A minibinder against an IS200-like transposase domain

The starting design is a 73-residue minibinder with three helices, set against a transposase IS200-like domain-containing protein. All structures and binding effects described here are computed, not measured.

Target: MVRFRRIEDRDRIFFVTTNVARGIRDFSPAERDTILDVLAAQRTPRRFLLFGYAIMPDHIHLLLTPLEHTLIRVLRDLKSKTGYEIARRRRSSGPVWQPRYFDNIIRRVQHFWEKLEYIHQNPVEAALVSEPEDWKWSSYRFYAKNGPVAVVPDTVDLPADKNALLWPAPWR

Starting design: MDYQEVSMLKDVQNSLDDAIEELEKFLKSGSKEDFENALILLSDFIKNTVNFALFLEDMERGGGRRRRRYYRR

Structure prediction before any mutation:
């Protein structure tokens, strides 16, 4: 009998992007605070681990590993709650988020650090701030050890070899 | 090219390069593990390519995004 192993979301690190709905304005500072408050409230060791984030005016990036919830469930719960709260404040009835999100599975240690750097630099590249530490809606200050963050990331446990595969073939 | 577009295209490139590297290991080792890793990474390459295509389609249908993302030279 051939042993079959199913690949589960909880064994993977995901880089996730979700965008504001078409034709609506960017998130205000207060709305970005709301997104972070919801993210903090919904994160637990049993739902998912959160390793990094950036809340941009028109999209968010997350680095996470699902645990008790699937990736789909995590994103649905986050977008539903934040969408409700933001629409209520705006007194609008249309969707806040695009239905589609994008995810990329992080397969090497070096790619994790590259994505973390990417999301922390995004506000600088978007000309919102001059330095990453000036964008308070990201995890940058935690990793740079130079100030408080709204949501404290979970500790990531990565192999020392930057070229190591993080998720080997499913038939093992 | 937009900063997000560059990031997504890099995902496409990285997954293909990773798959090639694992195939090269397989050619030397004959290892089932190396071949299976290459298959997973090729699957990622296809997914990342579809994601990039879908992202470009989303931008086109919206008449371009309402954001000031600039890629610096």
């Amino acid at each position: 009998m051939v042993r079959f192993r199913r690949i589960e979301d909880r064994d993977r690190i995901f880089f996730v992007t979700t965008n504001v709905a078409r034709g609506i304005r960017d998130f205000s500072p207060a709305e970005r605070d709301t997104i972070l408050d919801v993210l903090a409230a919904q994160r637990t060791p049993r739902r998912f681990l959160l390793f990094g984030y950036a809340i941009m005016p028109d999209h968010i990036h997350l680095l996470l590993t699902p645990l008790e919830h699937t990736l789909i469930r995590v994103l649905r719960d986050l977008k539903s709650k934040t969408g409700y709260e933001i629409a209520r404040r705006r007194r609008s009835s249309g969707p806040v988020w695009q239905p589609r999100y994008f995810d990329n599975i992080i397969r090497r240690v070096q790619h994790f650090w590259e994505k973390l750097e990417y999301i922390h630099q995004n506000p600088v590249e978007a000309a919102l701030v001059s330095e990453p530490e000036d964008w308070k809606w990201s995890s940058y200050r935690f990793y740079a050890k130079n100030g408080p963050v709204a949501v404290v990331p979970d500790t990531v446990d990565l192999p020392a070899d930057k070229n190591a595969l993080l998720w080997p073939a499913p038939w093992r | 090219m937009d900063y997000q577009e560059v990031s997504m295209l890099k995902d496409v490139q990285n997954s293909l390069d990773d798959a090639i590297e694992e195939l090269e290991k397989f050619l030397k080792s004959g290892s089932k593990e190396d071949f299976e890793n290459a298959l997973i990474l090729l699957s990622d390459f296809i997914k990342n390519t579809v994601n990039f295509a879908l992202f470009l389609e989303d931008m086109e249908r919206g008449g371009g995004r309402r954001r000031r993302r600039y890629y610096r030279r």

The binder's first helix lays Tyr3 against target Tyr118 and offers acidic side chains to target Lys115 and Arg108. The second helix runs along target Phe102 to Arg107 and reaches target Arg100 and Arg22. Arginines on the third pair with target Asp58. Each design makes replacements in the parent, meaning the best binder so far.

The Gln4Leu/Glu33Lys/Leu39Val/Phe55Tyr variant is predicted to bind less tightly than the parent. Leu4 settles against target Phe15 and Thr17, but the binder shifts, and its Met8 and Asn51 leave target Phe102. That loss may outweigh the new packing.

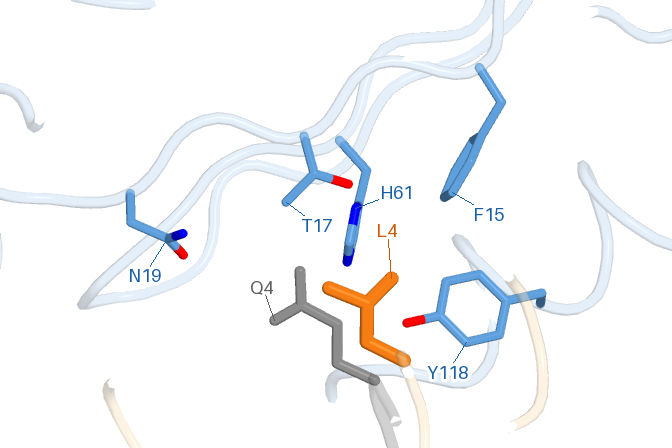
Gln4Leu near target Phe15 and Thr17, with the old side chain gray, the new one orange and target residues blue. Only one of the repeated predictions is pictured each time, with dashes for its possible hydrogen bonds; the discussion ignores those that don't recur across predictions.

Variant Gln4Leu/Asn14Gln/Glu33Lys/Phe55Tyr is modelled as roughly affinity-preserving. Gln14 adds a hydrogen bond to target His111, while binder Tyr3 loses contacts with target Tyr118, Asn122 and Glu125. Gains and losses may cancel, and a tie leaves the parent in place.

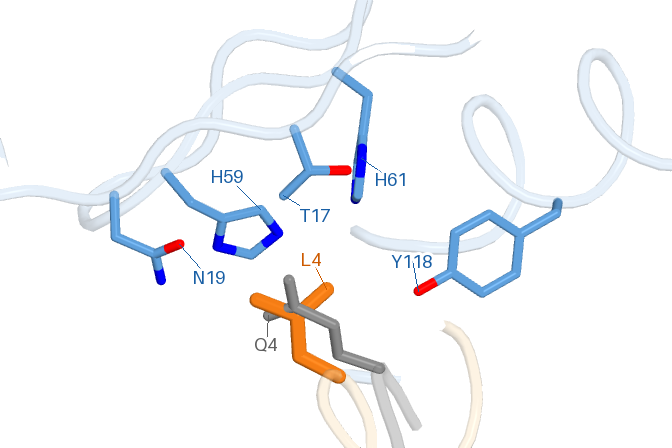
Gln4Leu near target Thr17, Asn19 and His59.

With Tyr3Phe/Glu22Ser/Leu39Phe/Arg67Gly, the binder is computed to bind more weakly than the parent. Phe3 keeps the ring packing but lacks the hydrogen bond to the backbone of target Tyr118. Ser22 and Gly67 give up salt bridges to target Arg108 and Asp58, so lost polar contacts are a plausible cause.

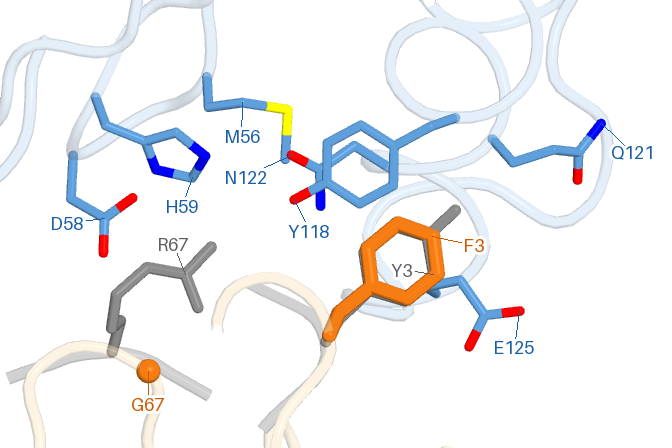
Tyr3Phe and Arg67Gly with target Tyr118, Asn122 and Asp58.

There is reason to expect that Asn14Arg/Leu41Phe makes binding stronger. Arg14 stays against target His111, and its long, positive side chain reaches a salt bridge with target Glu114, despite the like charge of target Lys115 nearby. Leu41 touches target Arg107, whereas the broader Phe41 also covers target Arg108 and Leu165 in a shifted pose. Either replacement could be responsible, and both carry forward.

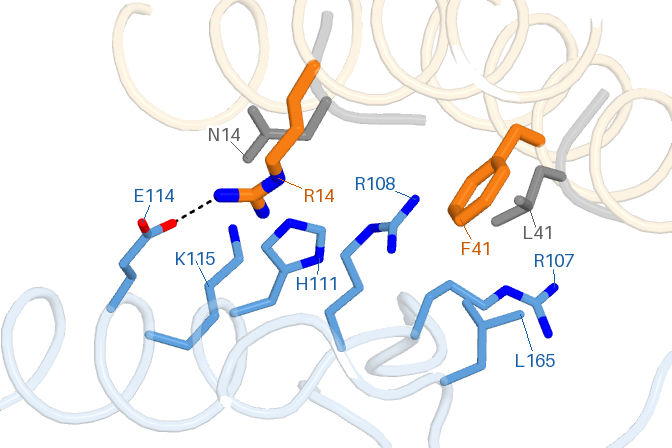
Asn14Arg and Leu41Phe with target Glu114, Arg107 and Leu165.

For Gln4Met/Met8Phe, the prediction is little change in affinity. Met4 rests on target His59, which glutamine only grazes, and Phe8 takes over methionine's contact with target Phe102. The pose moves, the added hydrophobic surface seems to buy little, and the parent stays.

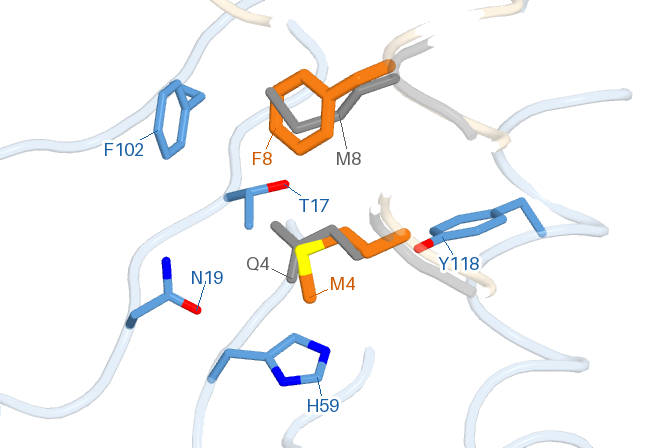
Gln4Met and Met8Phe with target His59 and Phe102.

The Ser7Gln/Asn48Lys/Arg67Gln/Tyr70Phe variant's predicted affinity decreases. Gln7 and Lys48 keep the existing contacts with target Tyr118 and Asn104, and the other two positions have no lasting partner. The cost may be indirect, since binder Tyr3 loses its hydrogen bond and binder Lys47 its packing against target Asp103.

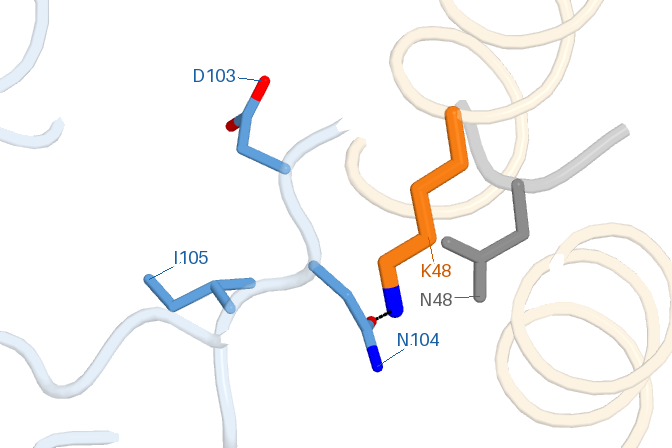
Asn48Lys beside target Asp103, Asn104 and Ile105.

The Ser7Val/Glu36Met/Asn51Met/Tyr71Lys variant is expected to bind about as tightly as the parent, which is retained. Val7 and Met36 keep their predecessors' partners, target Tyr118 and Trp171, and Met51 extends from target Phe102 to Asp103. Binder Tyr3 again loses its hydrogen bond, so that loss does not always lower predicted affinity.

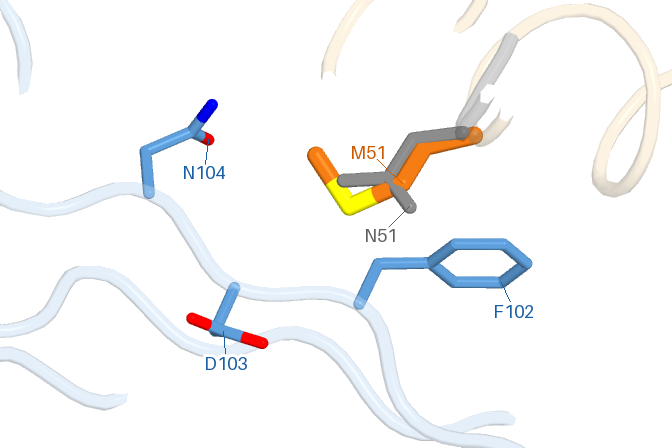
Asn51Met beside target Phe102, Asp103 and Asn104.

Variant Ser7Asp/Phe52Leu/Arg61Lys/Gly62Asp is modelled as affinity-enhancing. Asp7 lies against target Tyr118 as serine does, and its carboxylate adds a salt bridge to target Lys115. The backbone of Lys61 hydrogen-bonds to target Arg22. Asp62 leans on that arginine, which glycine only brushes, and bonds to the backbone of target Gly23. Leu52 has no lasting target contact, while the third helix gains contacts with target Asn19, Asp26 and His59. Better anchoring at two separate sites probably helps, though no replacement is tested alone. All four enter the new parent.

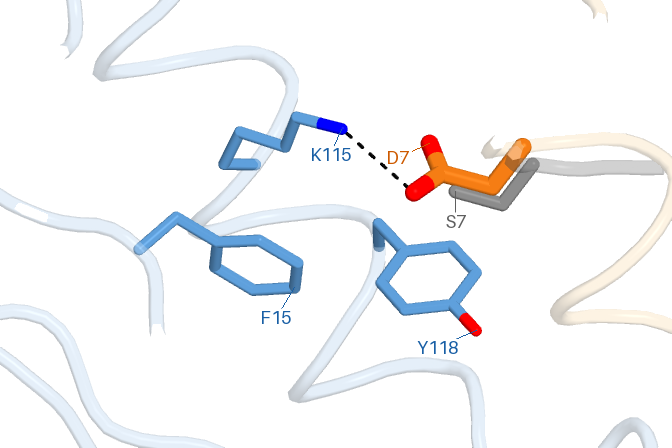
Ser7Asp with target Phe15, Lys115 and Tyr118.

With Gln4Leu/Phe35Tyr/Phe41Leu/Leu54Val, computed binding is weaker than the parent's. Leu41 still meets target Arg107 and Leu165, and Val54 still meets target Arg100, so the local contacts explain little. Lost polar links to target Gly23, Asp26 and Asp103 may matter more.

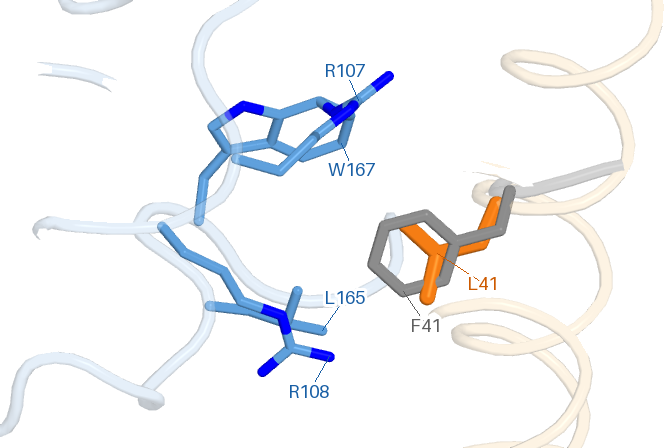
Phe41Leu with target Arg107, Arg108 and Leu165.

There is reason to expect that Tyr3His/Asp18Gln/Asn48Tyr/Tyr70His makes binding neither stronger nor weaker. His3 finds hydrogen bonds to target Tyr118 and Glu125, and Tyr48 finds one to target Ile105. Gln18 trades a salt bridge with target Arg108 for a hydrogen bond to target His111, while His70 largely lets go. These exchanges appear to balance, and the parent stands.

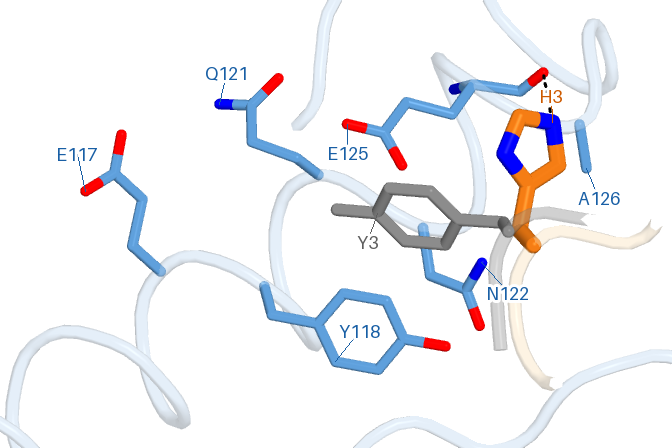
Tyr3His with target Tyr118, Asn122 and Glu125.

For Asn51Val/Asp58Glu, the prediction is a loss of affinity. Val51 stays on target Phe102. Binder Glu58 keeps its negative charge, yet merely rests against target Arg100 and Phe102, without aspartate's salt bridge to that arginine. One extra methylene may misplace the carboxylate. Binder Tyr70 also loses contacts with target Asn122 and Glu125.

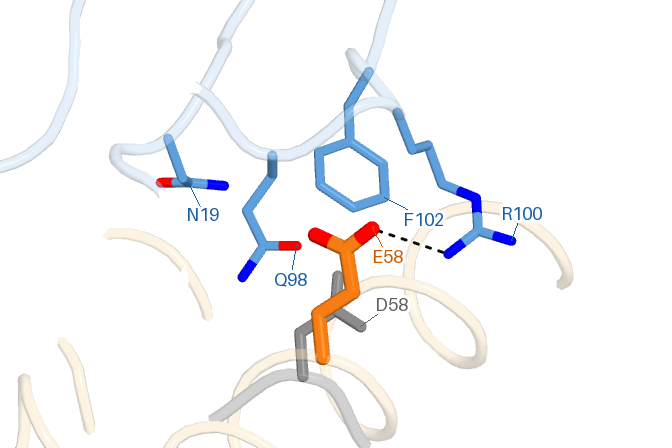
Binder Asp58Glu with target Arg100 and Phe102.

The Asp7Glu/Asp11Thr/Lys47Arg/Leu54Ile variant's computed affinity falls. Glu7 keeps its salt bridge to target Lys115, but Thr11 offers that lysine only a hydrogen bond. Arg47 still pairs with target Asp103, without lysine's packing or its bond to the backbone there. The pose shifts too, suggesting that mostly conservative replacements can add up to a poorer fit.

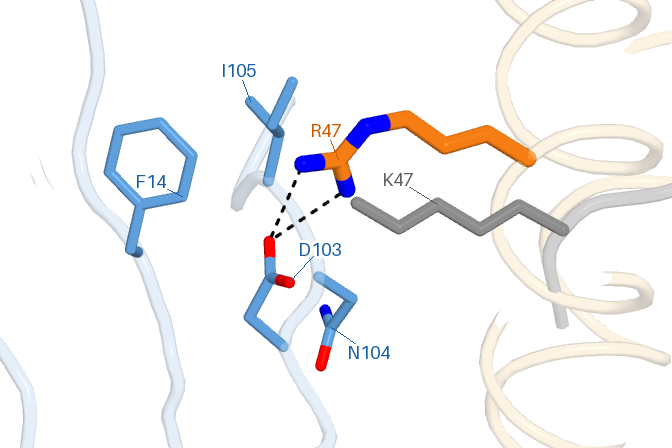
Lys47Arg with target Phe14, Asp103 and Ile105.

The Tyr3Phe/Asp7Leu/Asp44Trp/Asp62Glu variant is predicted to bind far less tightly than the parent. Leu7 and Trp44 find new packing but forfeit salt bridges to target Lys115 and Arg107. Phe3 and Glu62 lose hydrogen bonds to the target backbone at Tyr118 and Gly23, and the binder moves. Hydrophobic bulk seems a poor substitute for these polar pairings.

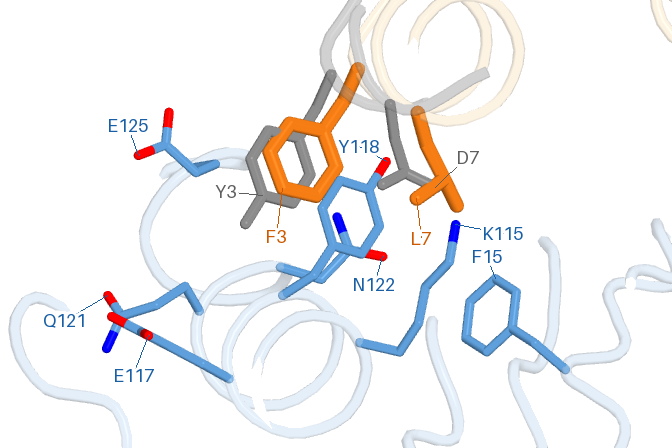
Tyr3Phe and Asp7Leu with target Phe15, Lys115 and Tyr118.

Variant Phe55His/Asp58Asn/Arg65Ala/Arg69Met is modelled as affinity-lowering. His55 scarcely reaches target Phe102, and neutral Asn58 swaps the salt bridge with target Arg100 for hydrogen bonds to target Arg22 and Gln98. Removing the two binder arginines also removes their bridges to target Asp26 and Asp58, which probably loosens the third helix.

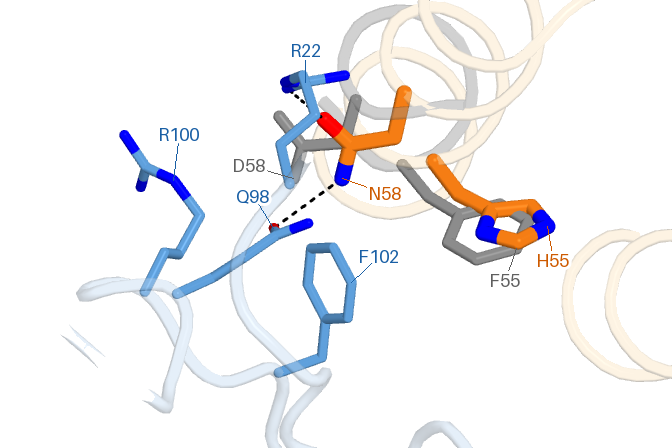
Binder Asp58Asn and Phe55His with target Arg22, Arg100 and Phe102.

With Asp11Glu/Arg14Glu/Glu22Arg/Arg69Ile, the binder is expected to bind more weakly than the parent. Glu11 gains contacts in a shifted pose, but Glu14 now faces target Glu114 with a like charge. Arg22 cannot keep glutamate's bridge to target Arg108, and Ile69 drops those to target Asp26 and Asp58. Poorer charge matching is the likely explanation.

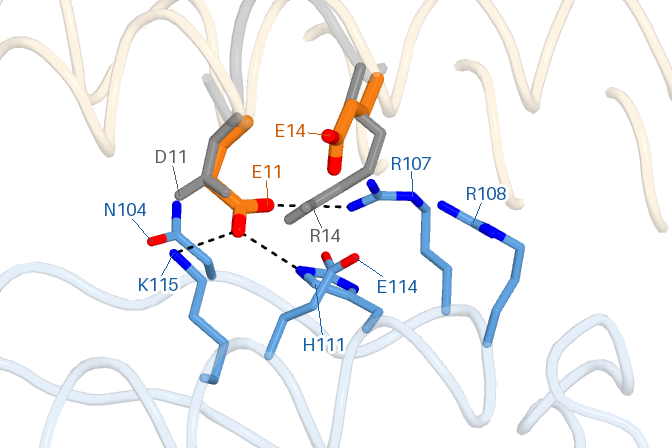
Asp11Glu and Arg14Glu with target Arg107, Glu114 and Lys115.

The best design overall carries Ser7Asp/Asn14Arg/Leu41Phe/Phe52Leu/Arg61Lys/Gly62Asp. It is predicted to bind more tightly than the start, with a confidently modelled interface.

Final design: MDYQEVDMLKDVQRSLDDAIEELEKFLKSGSKEDFENALIFLSDFIKNTVNLALFLEDMEKDGGRRRRRYYRR

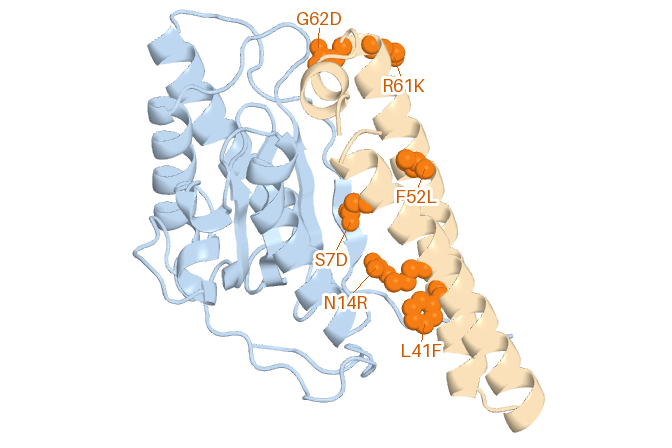
The final complex, with the target pale blue, the binder pale orange and side chains that differ from the start as orange spheres.

The predictions favor a binder that answers this target's charges patch by patch. That means acids at binder positions 7 and 11 for target Lys115, at 18 and 22 for target Arg108, at 44 for target Arg107, and at 58, preferably aspartate, for target Arg100. Basic side chains suit position 14 for target Glu114, 47 for target Asp103, and 65 and 69 for the patch around target Asp26 and Asp58.

Among these charges, the favored binder places rings: Tyr3 on target Tyr118, Phe41 on target Arg107 and Leu165, and Phe55 on target Phe102. Its Lys61 and Asp62 hold the target loop at Arg22 and Gly23. Because the replacements come in groups, each preference is an inference. Taken together, the predictions argue against reversing paired charges, trading salt bridges for hydrophobic bulk, or assuming that a longer side chain of the same charge will fit equally well.